# Nanobody substitutions against a clostridial PqqD family protein

Target, a PqqD family protein from Clostridia (possibly one domain of it): MKLKDTYISHESDGEQVLVDTSCEFSGVIRNNSTSAFIVELLRHDTTLDEIADAMFEKYDAPRDRLRADAEAVIEKLRSVGAIEE

Starting nanobody (VHH, 124 residues): QVQLVESGGGLVQPGGSLRLSCAASGFKEDILLSAWFRQAPGKEREGVSWLFDEDGEPTYVDSVKDRFTISRHNANNTVYLQMNMLKPEDTAIYYCAALEWLDDGDGDYFYNYWGQGTQVTVSS

Folding the sequences together gives this model.
Amino acid sequence: MKLKDTYISHESDGEQVLVDTSCEFSGVIRNNSTSAFIVELLRHDTTLDEIADAMFEKYDAPRDRLRADAEAVIEKLRSVGAIEE
Amino acid sequence: QVQLVESGGGLVQPGGSLRLSCAASGFKEDILLSAWFRQAPGKEREGVSWLFDEDGEPTYVDSVKDRFTISRHNANNTVYLQMNMLKPEDTAIYYCAALEWLDDGDGDYFYNYWGQGTQVTVSS
């Protein structure tokens, strides 16, 4: 899975904003720094387990919690059609 | 009431230039994102350009890169699209869009507001 290539990002004040340049999604997504990290991993084809592993190397938290957090971010992105499977 | 009003469309020959304006009024908060979209006859509406701040780095769809320039003047709440080296394939209704900054803290997505559109026709 990966983020659609039509999504561009803007970062300001520790937040990330995603915009769909194809206009299939006519809003924006605001991400905190953790969600932004996950989104940047989604720039290339990846898996939930690979994302969880990358988060586990970066954050001092249990891997199962990090995997659940990543899954929630991915599901939000899916709900607006931002994920290519 | 939020209003976006486009102007500056018209008929122009290939290679010509037009400058579109989008006057915004009635926003309660700062505008987070300013954008231009277009819809050619028989086609779906497509994005043209995006600008987050007056001083931000603009983004363009590849087909208009180096020909179109988006700018925003916060002092008069106006967004511009300078269109140079116009081609027949640029013929479309051009829409201004804006996203208001909503400080509600939910971290989800925000609404766009849309103008009524201005016609640009590039033809010999």
């Amino acid at each position: 899975m990966k983020l659609k290539d039509t999504y561009i990002s803007h970062e300001s004040d520790g937040e990330q904003v995603l915009v769909d340049t194809s206009c299939e999604f006519s809003g924006v997504i605001r991400n905190n720094s953790t969600s932004a990290f996950i989104v940047e991993l989604l720039r290339h084809d990846t898996t939930l387990d690979e994302i969880a592993d990358a988060m586990f190397e970066k954050y001092d938290a249990p891997r199962d919690r990090l995997r659940a957090d990543a899954e929630a971010v991915i599901e939000k992105l899916r709900s607006v059609g931002a994920i290519e499977e | 009431q939020v209003q976006l009003v486009e102007s500056g469309g018209g008929l122009v020959q290939p290679g010509g230039s037009l400058r579109l304006s989008c006057a915004a009024s009635g926003f309660k908060e700062d505008i987070l994102l300013s954008a231009w979209f277009r819809q050619a006859p028989g086609k779906e509406r497509e994005g043209v350009s995006w600008l987050f701040d007056e001083d931000g780095e603009p983004t363009y769809v590849d087909s208009v890169k180096d020909r179109f320039t988006i700018s925003r003047h916060n002092a008069n709440n106006t967004v511009y699209l300078q269109m140079n080296m116009l081609k027949p394939e640029d013929t479309a209704i051009y829409y201004c869009a804006a996203l208001e900054w909503l400080d509600d803290g939910d971290g989800d997505y925000f609404y766009n507001y849309w103008g009524q559109g201005t016609q640009v026709t590039v033809s010999s």

The site lay mostly on the target's strands and neighbouring loops. From the nanobody's CDR2, Trp50 rested against target Val19 and Thr21, Phe52 against target His10, Val17 and Val19, and Thr59 against target Ile8. Framework Phe37 met target Cys23. In CDR3, Leu99 and Tyr109 contacted target Val28, Trp101 and Leu102 engaged target Arg30, and Asp108 formed a salt bridge with target Lys76.

All structures and changes in binding described here were computed, and none was measured. Each candidate was built from and compared with the incumbent, the best design up to that point. Numbering runs sequentially along each chain, without an antibody scheme, and residues belong to the nanobody unless marked as the target's.

## Phe52Glu and Asn112His

The first candidate, Phe52Glu with Asn112His, ranked lower than the starting design. No reliable binding geometry emerged for it. Phe52 had covered target His10, Val17 and Val19, whereas Asn112 had no consistent contact. Putting a carboxylate against valines was a plausible cause, since they cannot replace the water it would shed.

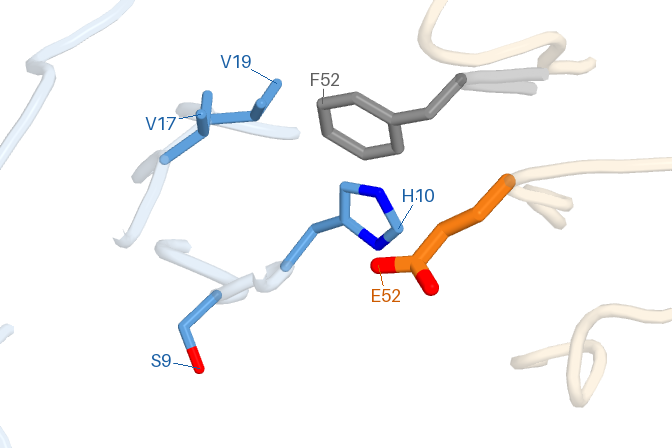
Phe52Glu near target His10, Val17 and Val19, with the old side chain in gray, the new one in orange and target residues in blue. Here and below, any dashes link polar atoms that lie close in one sampled model; a bond that most other predictions lack is treated as absent in the text.

## Trp50Gln and Tyr109Ile

Trp50Gln and Tyr109Ile together were predicted to destabilize the complex, and the nanobody's placement became uncertain. Glutamine offered much less nonpolar surface than the indole that had lain on target Val19 and Thr21. Tyr109 had both touched target Val28 and paired with its backbone. Either substitution could have been responsible.

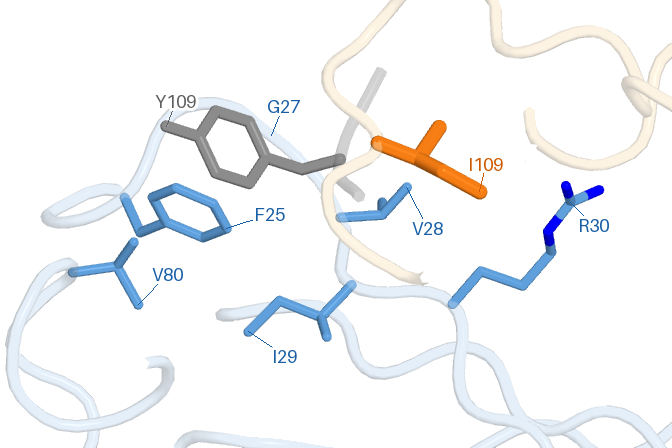
Tyr109Ile beside target Gly27, Val28, Ile29 and Arg30.

## Phe52His and Asn112Glu

Pairing Phe52His with Asn112Glu also came out behind in the prediction, with no dependable model of the complex. Histidine kept a flat ring at position 52, but a smaller, more polar one, perhaps less suited to target Val17 and Val19. The added charge at 112 was not tested separately.

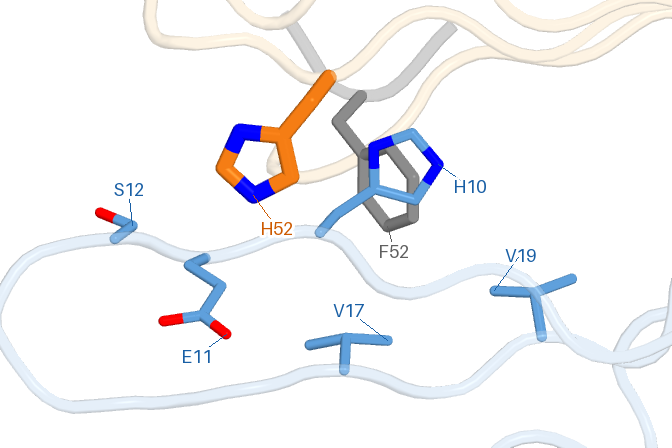
Phe52His among target His10, Ser12, Val17 and Val19.

## Asp53Gly and Leu102Ile

Asp53Gly with Leu102Ile scored about level with the incumbent, although its docking was uncertain. Asp53 had only grazed target His10, and Leu102 had hydrogen-bonded to target Arg30 through its backbone. Neither side chain appeared to contribute much, which may explain the tie. The starting design stayed in place.

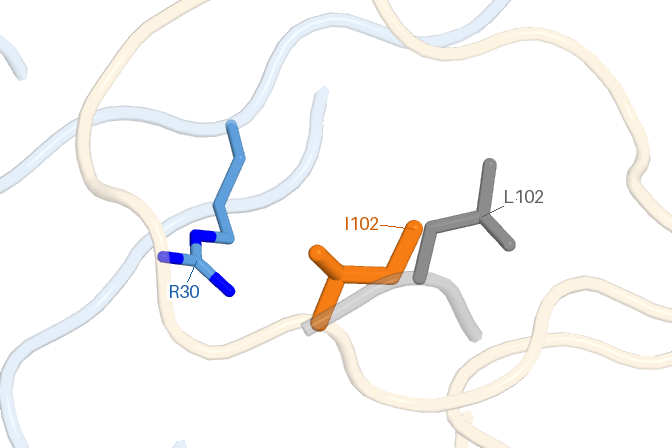
Leu102Ile next to target Arg30.

## Phe52Met and Thr59Ala

The prediction barely distinguished Phe52Met plus Thr59Ala from the incumbent, and the pair was not kept. Methionine, being flexible and nonpolar, might have stood in for the ring over target Val17 and Val19, while alanine offered less to target Ile8 than threonine had. The modelled arrangement was too doubtful to confirm either idea.

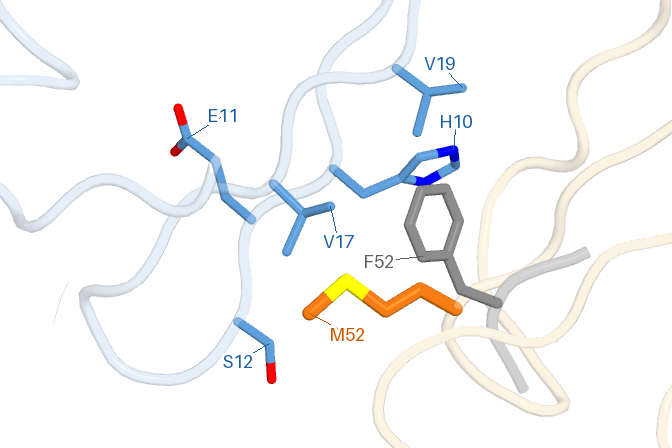
Phe52Met facing target His10, Val17 and Val19.

## Phe52Ser and Asn112Tyr

The candidate carrying Phe52Ser and Asn112Tyr scored below the incumbent and could not be positioned convincingly. Serine was probably too short and polar to cover the target valines. Any benefit from a new ring at 112, previously without a regular partner, did not make up the difference.

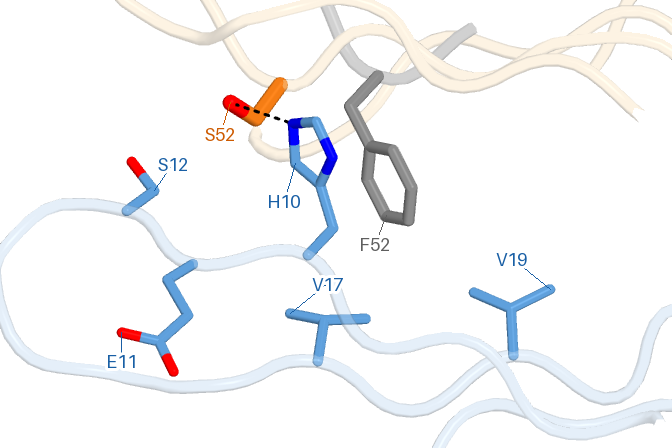
Phe52Ser opposite target His10, Val17 and Val19.

## Asp108Trp and Tyr109Leu

Asp108Trp and Tyr109Leu left the ranking essentially unchanged and were not carried forward. Trp108 gave up the salt bridge to target Lys76 and instead nestled among target Phe25, Ile29, Lys76 and Val80. Leu109 preserved the backbone hydrogen bond to target Val28, but its packing shifted to target Arg30. Asp106 gained a hydrogen bond to target Asn32. The gains and losses may have cancelled, suggesting that the salt bridge was replaceable.

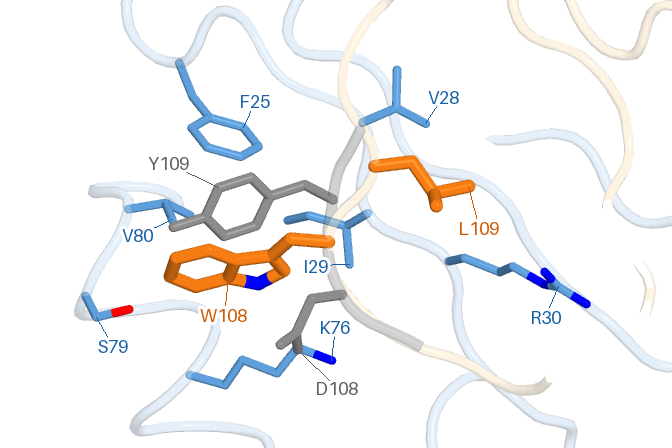
Asp108Trp and Tyr109Leu with target Phe25, Val28, Ile29, Arg30, Lys76 and Val80.

## Phe52Leu and Gly107Pro

Phe52Leu combined with Gly107Pro was expected to hurt binding, and it yielded no trustworthy structure. Leucine remained hydrophobic but lacked the broad face that had met target His10. Gly107 had only brushed target Arg30 and Lys76, yet proline could have mattered there by restricting the shape of CDR3.

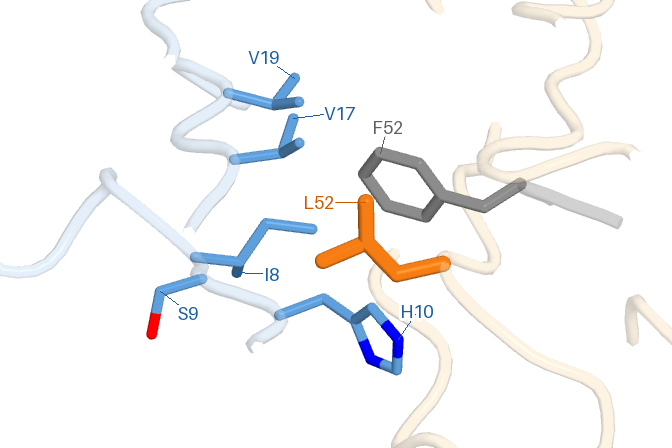
Phe52Leu near target His10, Val17 and Val19.

## Thr59Leu and Phe110Tyr

Thr59Leu with Phe110Tyr ranked far higher and became the incumbent. Leu59 kept the contact with target Ile8, now through a larger, wholly nonpolar side chain. Phe110 had skimmed target Ser26 and Gly27, whereas Tyr110 settled against target Phe25.

The changes spread further. Framework Arg45 reached target Cys23, Gly47 made a backbone hydrogen bond with the backbone of target Thr21, and Asp55 hydrogen-bonded to target His10. Phe52 lost target Val19, and Asp108 lost its salt bridge. A better overall seating seemed a likely explanation, though the credit could not be divided between the substitutions.

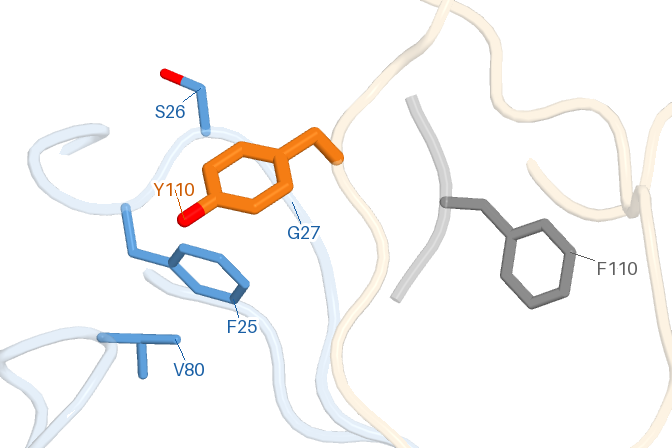
Phe110Tyr near target Phe25, Ser26 and Gly27, with the old binder laid onto the new pose.

## Phe52Ile and Tyr109Lys

Against this new incumbent, Phe52Ile with Tyr109Lys came out behind in the prediction. Ile52 still touched target His10 and Val17. Lys109 retained the backbone bond to target Val28 but lost tyrosine's packing against target Val28 and Arg30, and its positive charge may have suited the arginine poorly. Asp55 also lost its bond to target His10. Added contacts from Leu33 and Leu59 evidently did not compensate.

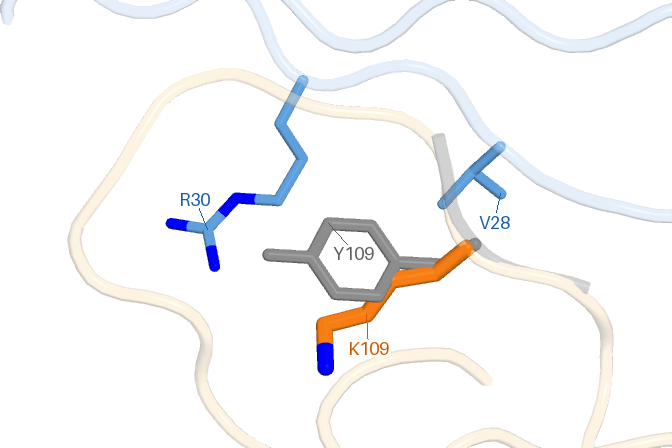
Tyr109Lys beside target Val28 and Arg30.

## Trp101Tyr and Asp106Leu

Trp101Tyr and Asp106Leu made no appreciable difference to predicted binding, so the incumbent stood. The smaller ring at 101 scarcely reached target Arg30. Leu106 still lay against target Arg30 and Asn32, but lost aspartate's contact with target Asn31 and its hydrogen bonds to target Asn32. Glu54 also approached the like-charged target Glu15. These apparent losses did not explain the tie.

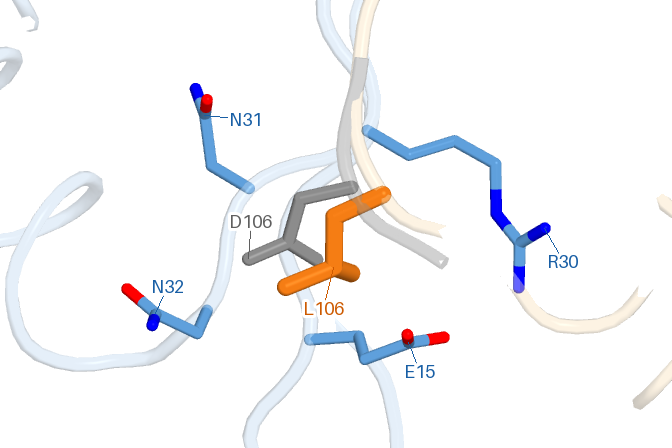
Asp106Leu alongside target Arg30, Asn31 and Asn32.

## Phe52Leu and Gly107Asn

Phe52Leu, this time with Gly107Asn, ranked lower. Leu52 held on to target Val17 but not target His10, which also lost its bond from Asp55. In the incumbent, Gly107 had paired backbone to backbone with target Arg30; Asn107 made a backbone hydrogen bond to target Lys76 instead. Asp108 left target Val80 and Tyr111 left target Val28. Despite some new packing, both loops seemed to fit less well.

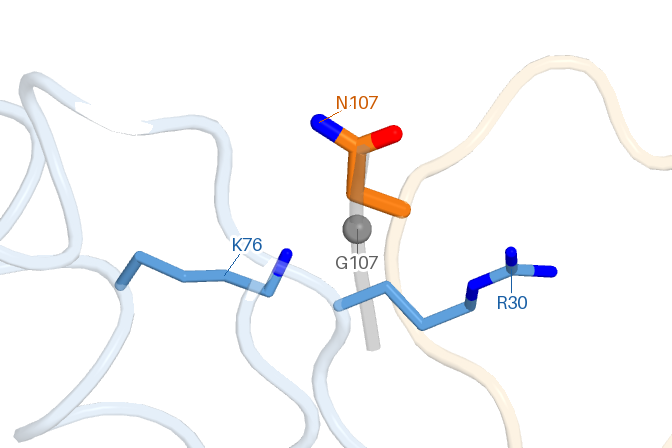
Gly107Asn with target Arg30 and Lys76.

## Phe52Gln and Leu99Ile

Phe52Gln plus Leu99Ile was predicted to destabilize the complex. Ile99 maintained the contact with target Val28, while Gln52 reached only target Val17. As in the preceding candidate, Asp55 parted from target His10, Asp108 from target Val80 and Tyr111 from target Val28, even as other contacts appeared. The shared pattern suggested that Phe52 helped position the wider interface.

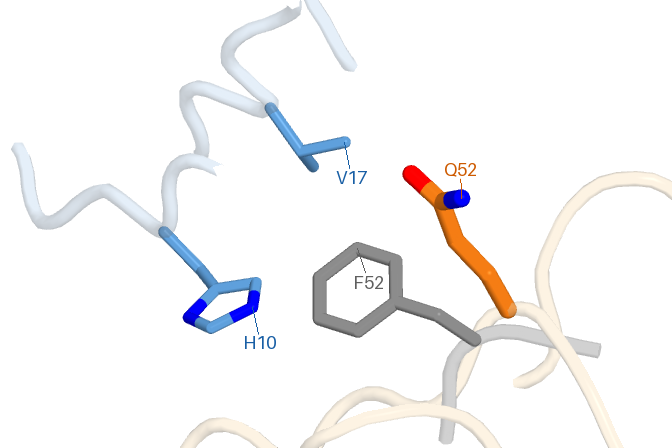
Phe52Gln near target His10 and Val17.

## Leu102Ser and Asp108Glu

Leu102Ser and Asp108Glu scored above the incumbent and were carried forward. Neither residue at 102 had a persistent contact, and Glu108 lay against target Phe25 and Val80 just as aspartate had. Its extra methylene might have fitted that nonpolar surface better, but the contacts did not account for the gain. Tyr109 even lost its packing against target Val28, and Glu54 moved near target Glu15.

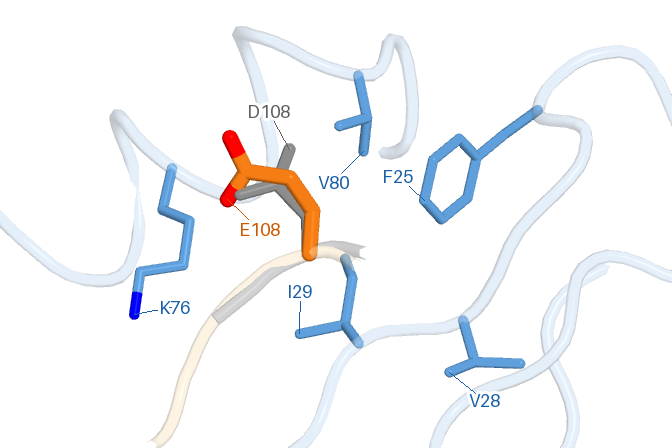
Asp108Glu among target Phe25, Ile29, Lys76 and Val80.

## Gly105Ser and Tyr111Gln

With Gly105Ser and Tyr111Gln, the design fell far behind in the prediction. The nanobody adopted a different pose, in which neither new residue contacted the target consistently. Gly105 had been only marginally in touch with target Arg30. Tyr111, however, had lain along target Ser26, Gly27 and Val28 and paired with the backbone of target Ser26. Losing that ring was the likelier cause, although replacing glycine could also have reshaped the loop.

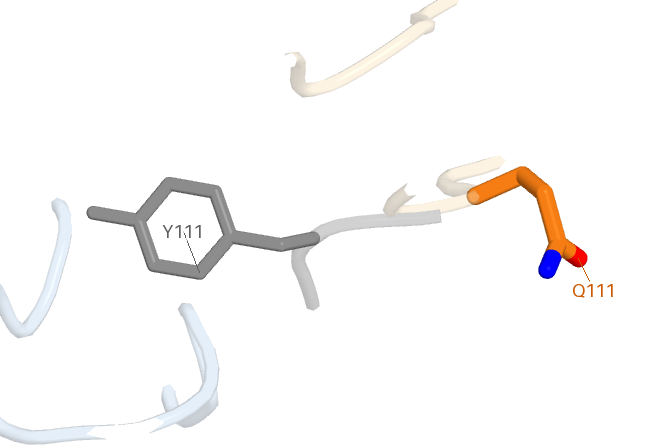
Tyr111Gln, with the old binder laid onto the new pose and no target residue close enough to draw.

## Ser34Thr and Asp53Thr

Ser34Thr in CDR1 and Asp53Thr in CDR2 came out ahead in the prediction, giving a new incumbent. Neither position held a lasting target contact before or after. Glu54 moved away from target Glu15, while Asp55 lost a hydrogen bond to target Ser12. The effect was presumably indirect, perhaps through loop shape or less negative charge near an acidic part of the target.

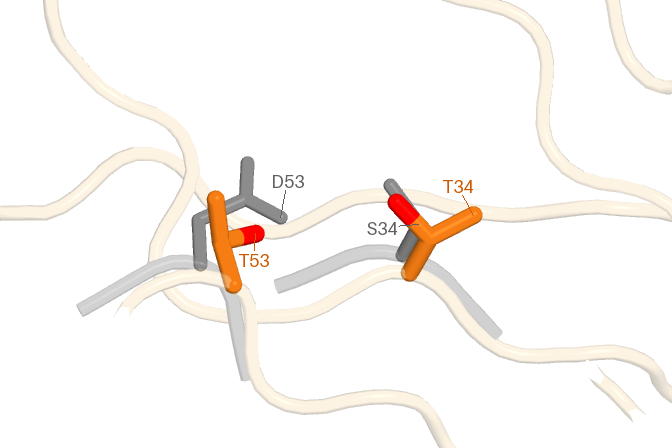
Ser34Thr and Asp53Thr, with no target residue close enough to draw.

## Leu59Pro and Asp106Glu

Leu59Pro with Asp106Glu scored far below the incumbent. Pro59 still touched target Ile8. Glu106 kept the hydrogen bonds to target Asn32 and added one to target Ser35, but lost contact with target Arg30. Ser102 and Glu108 gained hydrogen bonds too. However, the links from Arg45 to target Cys23, Gly47 to target Thr21 and Asp55 to target His10 all vanished. These had arrived with Thr59Leu and Phe110Tyr. Proline, rigid and lacking a backbone NH, may have distorted that side of the nanobody.

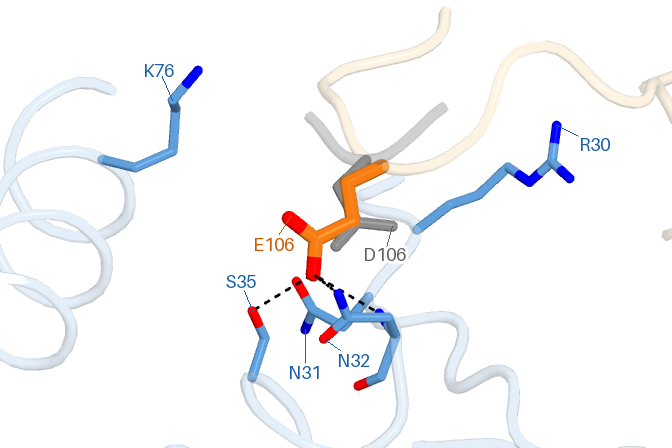
Asp106Glu near target Arg30, Asn31, Asn32 and Ser35.

## The best design

The best design carried Ser34Thr, Asp53Thr, Thr59Leu, Leu102Ser, Asp108Glu and Phe110Tyr. It ranked far above the start, with a confidently predicted interface.

Final sequence: QVQLVESGGGLVQPGGSLRLSCAASGFKEDILLTAWFRQAPGKEREGVSWLFTEDGEPLYVDSVKDRFTISRHNANNTVYLQMNMLKPEDTAIYYCAALEWSDDGDGEYYYNYWGQGTQVTVSS

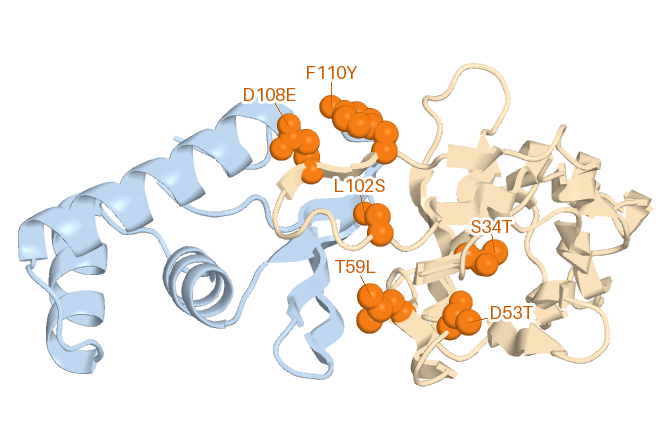
The whole final complex, with the target in pale blue, the binder in pale orange and side chains that differ from the start as orange spheres.

## What the target wanted from a binder

Substitutions were always tested in pairs, so preferences at single positions remained inferences. In CDR2, the predictions favored large nonpolar side chains: Trp50 over target Val19 and Thr21, Phe52 over target His10 and Val17, and Leu59 on target Ile8. Every candidate replacing Phe52 ranked lower, except an uncertain tie with methionine. Asp55's hydrogen bond to target His10 and the framework contacts with target Thr21 and Cys23 completed this side.

In CDR3, the predictions favored backbone pairing of Gly107, Tyr109 and Tyr111 with target Arg30, Val28 and Ser26, respectively. Aromatic side chains accompanied it, notably Tyr110 against target Phe25 and Tyr111 along target Ser26 to Val28, while Leu99 covered target Val28. Glu108 suited target Phe25 and Val80. Neither the salt bridge to target Lys76 nor Asp106's hydrogen bonds appeared essential.

The predictions argued against polar residues at 50, 52 or 111, proline at 59, and replacing Gly107. Like charges were a less clear hazard, since Glu54 still sat near target Asp13 in the best design. Overall, the predictions favored keeping both loops and the framework seated together over adding hydrogen bonds in one spot.